The binder covers an exposed strand edge on a bacterial acylphosphatase, along with the helix beside it and the loop that follows the strand. It is an 88-residue minibinder that pairs its second strand with that edge and lays its second helix against the target's helix. Every structure and outcome here comes from computation, and none from measurement.

Target sequence: MQRVKLTVHGRVQGVGYRYHTQQQAQQLGLVGYVQNQSDGTVEIVAEGDAAAIQQLLSWTQQGPPAARVERVESEALAAGQPFSAFEISK

Starting binder: MIRQTIRTPEERERLARAVARSKRRYRRLGLLAAAERVFSQLELLLNGRPGVESTLVVSPSDPAFSAEDIELLAEILRDMGVEFEDEQ

Each candidate is compared with the parent, the best design at that point. Residues belong to the binder unless marked as the target's.

Modelling E53→N against the target places it far below the parent. E53, in the second strand, makes backbone hydrogen bonds with target E70 and V72 and rests against target R71. With asparagine, no reliable complex emerges. The longer, negative side chain probably suits the neighbouring arginine better.

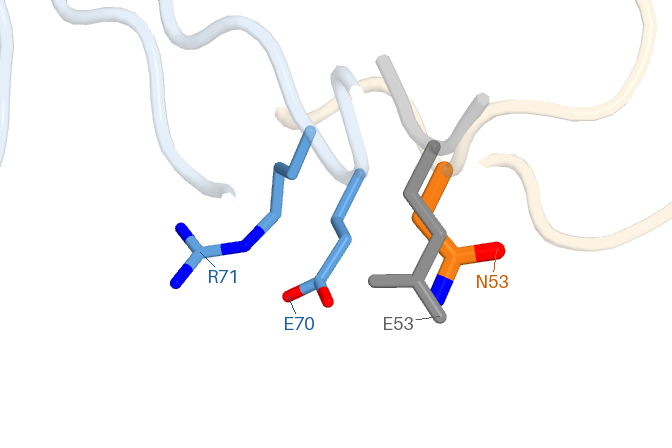
E53→N laid onto the parent's pose near target E70 and R71, with the old side chain gray, the new one orange and target residues blue. Only one of the repeated predictions is pictured each time, with dashes for its possible hydrogen bonds; some don't hold up in repeat predictions, and the text doesn't count them.

The complex with the V57→M variant is predicted to bind far less tightly than the parent's. Methionine keeps the backbone pairing with target S74 and the contact with target E73, but loses target E75. Farther off, E43 and N47 lose contacts with the target's helix, suggesting that replacing a compact, strand-favoring valine shifts the whole binder.

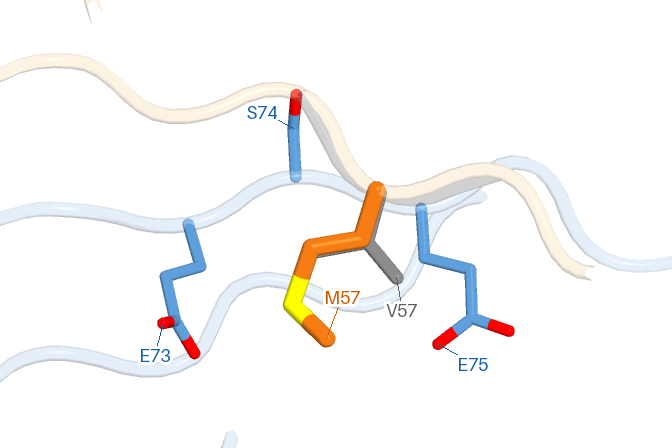
V57→M beside target E73, S74 and E75.

The model says G48→L greatly weakens the interface. This loop glycine only grazes target Q61, yet the leucine candidate cannot be placed with confidence. So slight a contact does not explain the loss; the loop may need a backbone shape that glycine adopts easily.

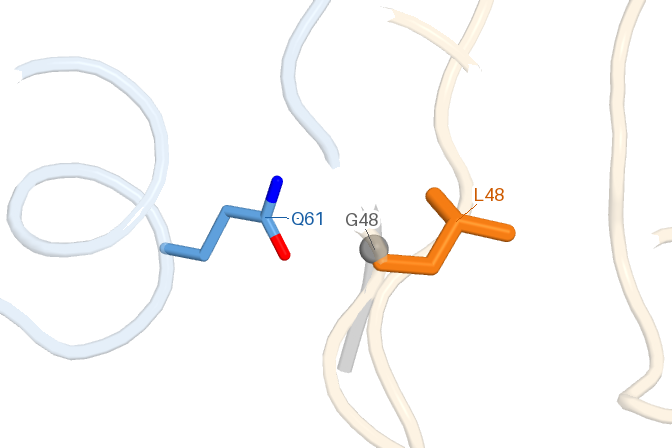
G48→L near target Q61.

The way I read the prediction, R37→M is a gain for binding, and this candidate becomes the parent. R37, in the second helix, has no lasting contact with the target. Methionine merely brushes target A76, while N47 loses its hydrogen bond to target S58, so the contacts leave the gain unexplained.

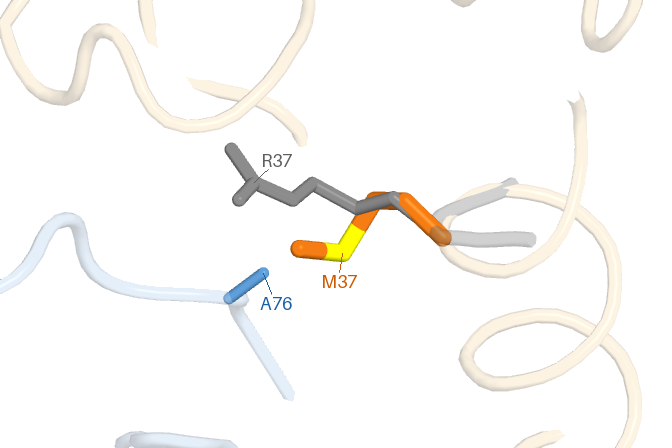
R37→M near target A76.

For the S40→Y variant, the modelled interface binds about the same, and the parent stays. In the second helix, serine's hydrogen bond to target Q2 gives way to ring packing against target Q2 and A50. N47 regains target S58 and V57 gains contact with target E73, while E43 loses its backbone hydrogen bond to target Q54. The exchanges appear to cancel.

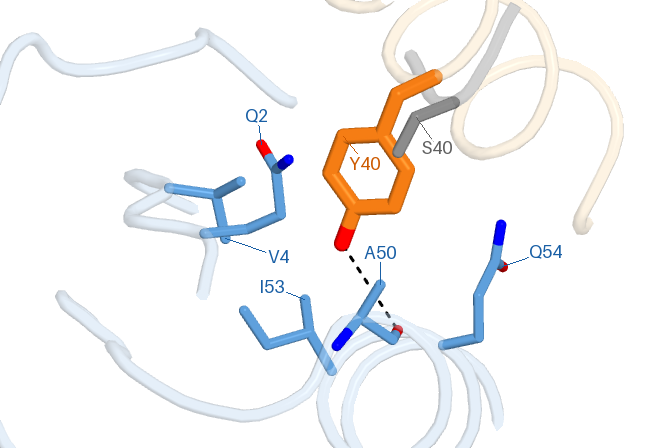
S40→Y among target Q2, V4, A50, I53 and Q54.

V52→R is a large predicted loss for binding. V52 sits just before the pairing strand, nestled among target Q61, V69 and R71. The arginine candidate finds no dependable binding position, plausibly because a long, positive side chain crowds this spot and repels target R71.

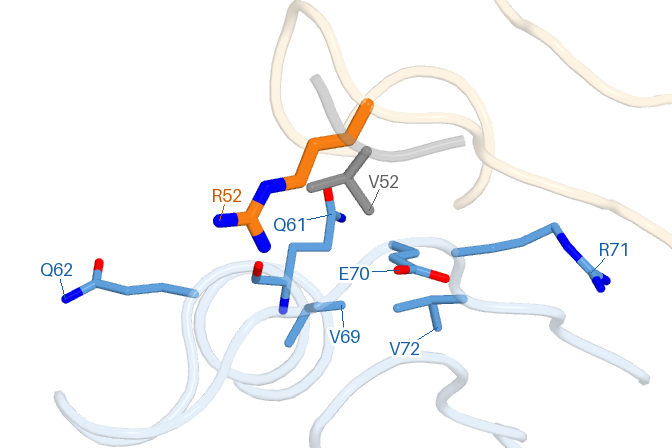
V52→R laid onto the parent's pose among target Q61, Q62, V69, E70, R71 and V72.

Modelling V52→A also places it far below the parent, again without a convincing complex. Alanine adds neither bulk nor charge, but would fill less of the space between target Q61, V69 and R71. Together, the two edits suggest that this site needs a nonpolar group of about valine's size.

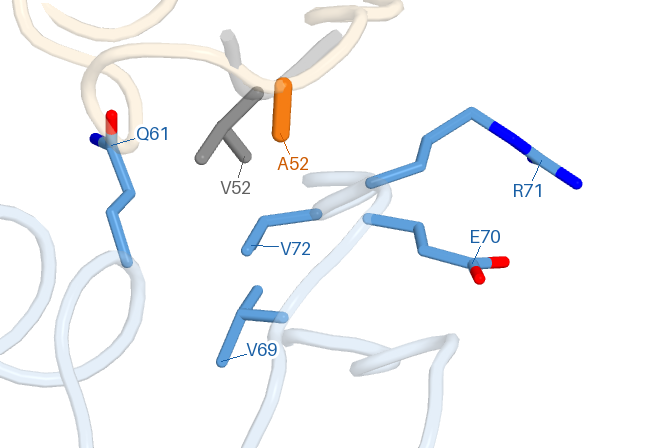
V52→A laid onto the parent's pose among target Q61, V69, E70, R71 and V72.

The S40→Q complex is expected to bind about as tightly as the parent's, and the edit is not kept. Glutamine leans on target Q2 instead of hydrogen bonding to it, and P63 loses contact with target A78. Serine's hydrogen bond seems replaceable.

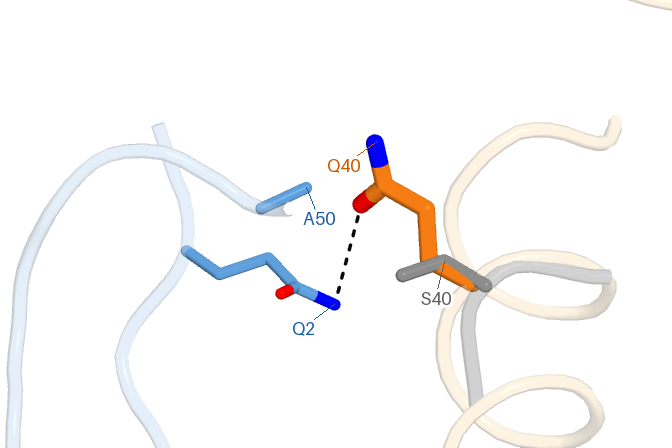
S40→Q beside target Q2 and A50.

The model says N47→D weakens the interface. From the loop after the second helix, N47 hydrogen bonds to the backbone and side chain of target Q54 and touches target L57. Aspartate keeps a backbone bond to target Q61 but otherwise only rests against target Q54, and E43 loses its bond to that residue too. Unlike asparagine, its side chain cannot donate a hydrogen bond, which is probably what matters.

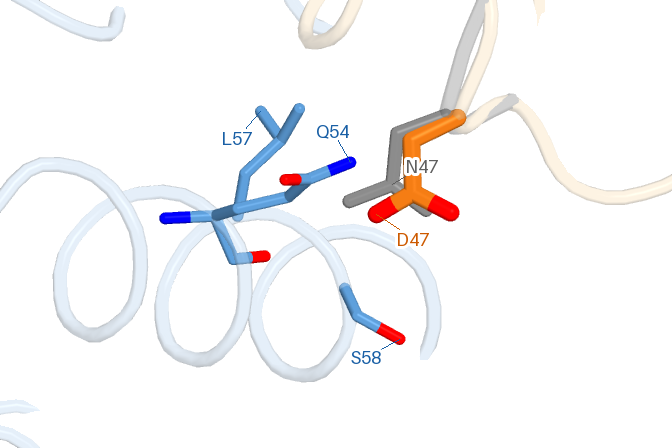
N47→D facing target Q54, L57 and S58.

As I see it, E53→F is a large loss for predicted binding. Phenylalanine preserves the backbone pairing with target E70 and V72 and still lies against target R71, but the salt bridge that E53 makes with that arginine in this parent is gone. A new hydrogen bond from S54 to target Q61 does not compensate. Both neutral replacements thus point to the value of the negative charge.

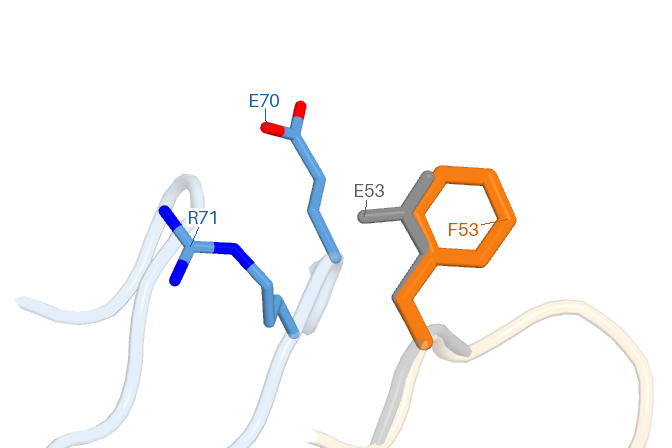
E53→F beside target E70 and R71.

For the N47→S variant, the computed interface binds worse. Serine touches target Q54 but gives up the hydrogen bonds to target Q54 and Q61 and the contact with target L57. E43 loses its bond to target Q54, though S54 gains one to target Q61. Serine can donate a hydrogen bond, so asparagine's reach seems to count as well.

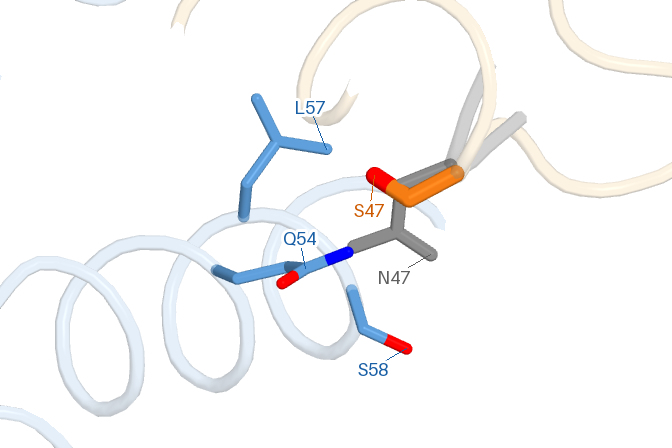
N47→S facing target Q54, L57 and S58.

G51→E is a large loss for modelled binding. This loop glycine skims target V69 and E70, and glutamate skims only the latter. E43 and N47 lose part of their hold on the target's helix, although S54 picks up target Q61. A distorted loop or repulsion from target E70 could be responsible.

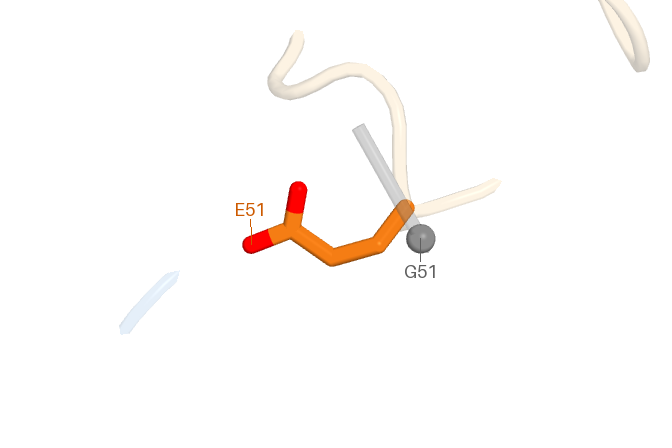
G51→E, with no target residue close enough to be drawn.

Modelling L44→V puts it far below the parent. L44 reaches from the second helix to target I53, Q54 and L57. Valine keeps only the last of these and touches target S74 instead, while E43 and N47 lose contacts nearby. Its shorter reach and poorer fit to a helix are likely causes.

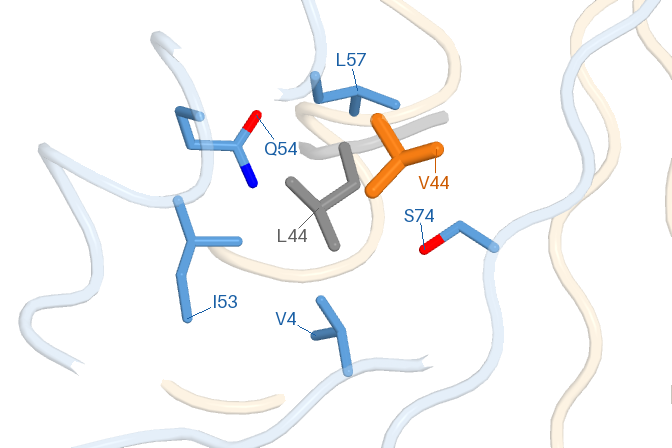
L44→V among target V4, I53, Q54, L57 and S74.

The T55→E complex is predicted to bind far less tightly than the parent's. T55, in the middle of the pairing strand, makes backbone hydrogen bonds with target V72 and S74 and lies against target E73. The candidate has no trustworthy placement, perhaps because it trades a strand-favoring residue for a negative charge beside that target glutamate.

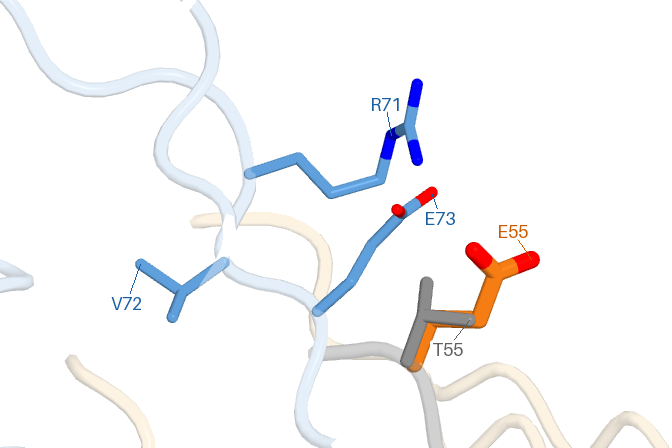
T55→E laid onto the parent's pose beside target R71, V72 and E73.

The model says D62→N strengthens the interface, and the edit joins M37 in the parent. D62, in the loop after the pairing strand, sits close to the like charge of target E75. Asparagine is neutral and hydrogen bonds to the backbone of target A76. It probably helps both by relieving repulsion and by adding that bond, with almost no change in size.

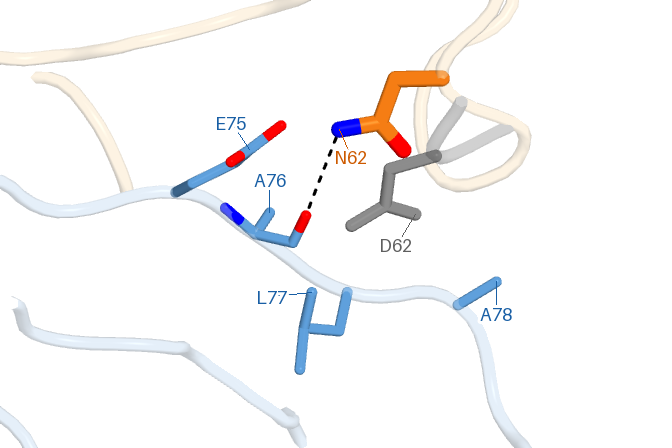
D62→N beside target E75, A76, L77 and A78.

I read L44→D as a large predicted loss for binding. With aspartate replacing the leucine that meets target I53, Q54 and L57, no reliable complex forms in the model. Burying a charge against this largely nonpolar patch is likely costly, and aspartate, like valine, is smaller than leucine.

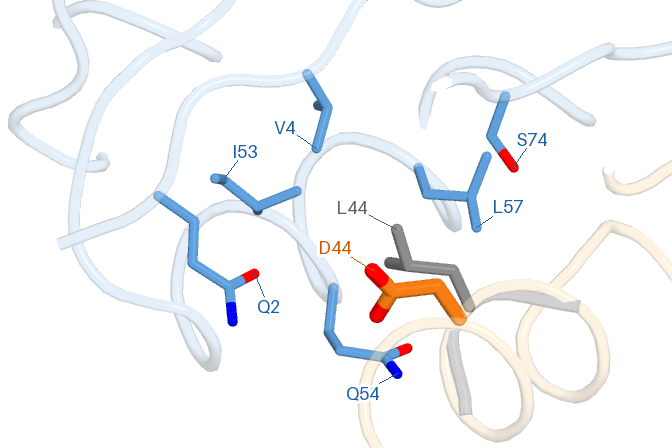
L44→D laid onto the parent's pose among target Q2, V4, I53, Q54, L57 and S74.

For S40→Y on the parent that now carries N62, the modelled interface binds better, and the edit is kept. Tyrosine again gives up the hydrogen bond to target Q2, but now lies against target Q2 and A76. E36 gains a hydrogen bond to target Q2, and Q41 bonds to the backbone and side chain of target S74, while L44 loses target Q54 and V57 loses target E75. The same edit was neutral with D62, so its benefit appears to depend on N62, perhaps through a slightly different seating of the helix.

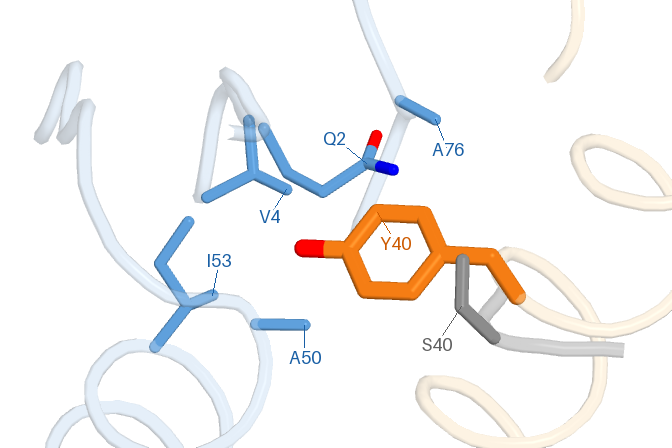
S40→Y among target Q2, V4, A50, I53 and A76.

F65→I is a predicted loss for binding. F65, in the same loop as N62, rests on target A76, whereas isoleucine makes no lasting contact. Y40 also leaves target A76, E36 loses target Q2, and Q41 loses the backbone of target S74, though V57 regains target E75. The ring may help hold the second helix in place.

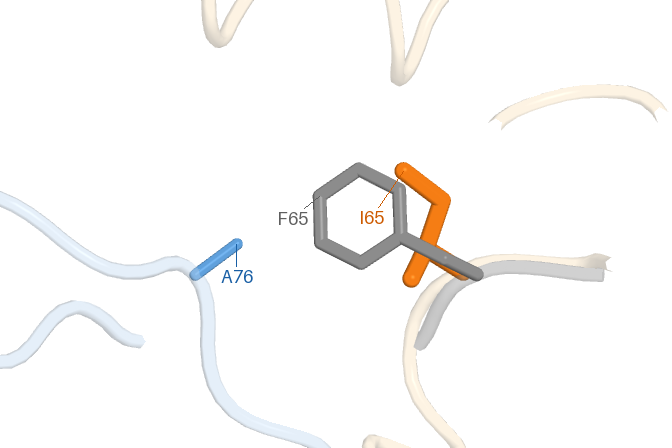
F65→I near target A76.

The best design is R37→M + S40→Y + D62→N. It is predicted to bind far better than the starting binder, and its interface is modelled with confidence.

Final binder: MIRQTIRTPEERERLARAVARSKRRYRRLGLLAAAEMVFYQLELLLNGRPGVESTLVVSPSNPAFSAEDIELLAEILRDMGVEFEDEQ

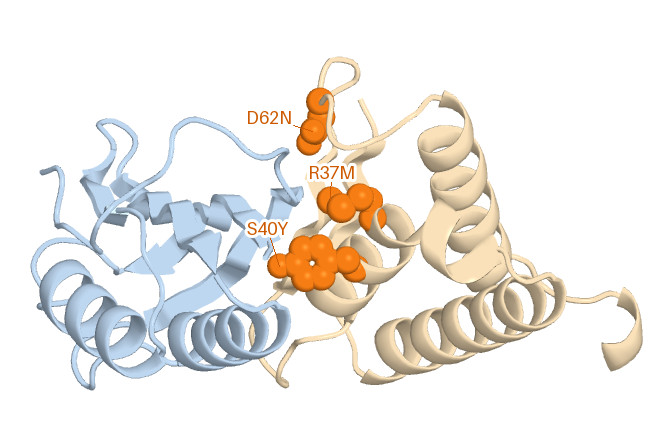
The whole final complex, with the target pale blue, the binder pale orange and the side chains that differ from the start as orange spheres.

The predictions favor a binder that pairs a strand with target E70, V72 and S74, with side chains suited to that edge: a negative E53 beside target R71, and compact, branched residues at T55 and V57. Just before the strand, V52 fills a site that accepts neither alanine nor arginine. Against the target's helix, they favor a full-sized nonpolar L44 and the hydrogen-bonding amide of N47, with glycines kept at 48 and 51 in the connecting loop.

Around target E75 and A76, the predictions favor a neutral amide at binder position 62, an aromatic ring at 65 and, once N62 is present, tyrosine at 40. Methionine is preferred to arginine at 37, for reasons the contacts do not reveal. They argue against acidic side chains near target E70, E73 and E75, apart from the E53 that pairs with target R71, and against shrinking or charging binder positions 44, 47 and 52.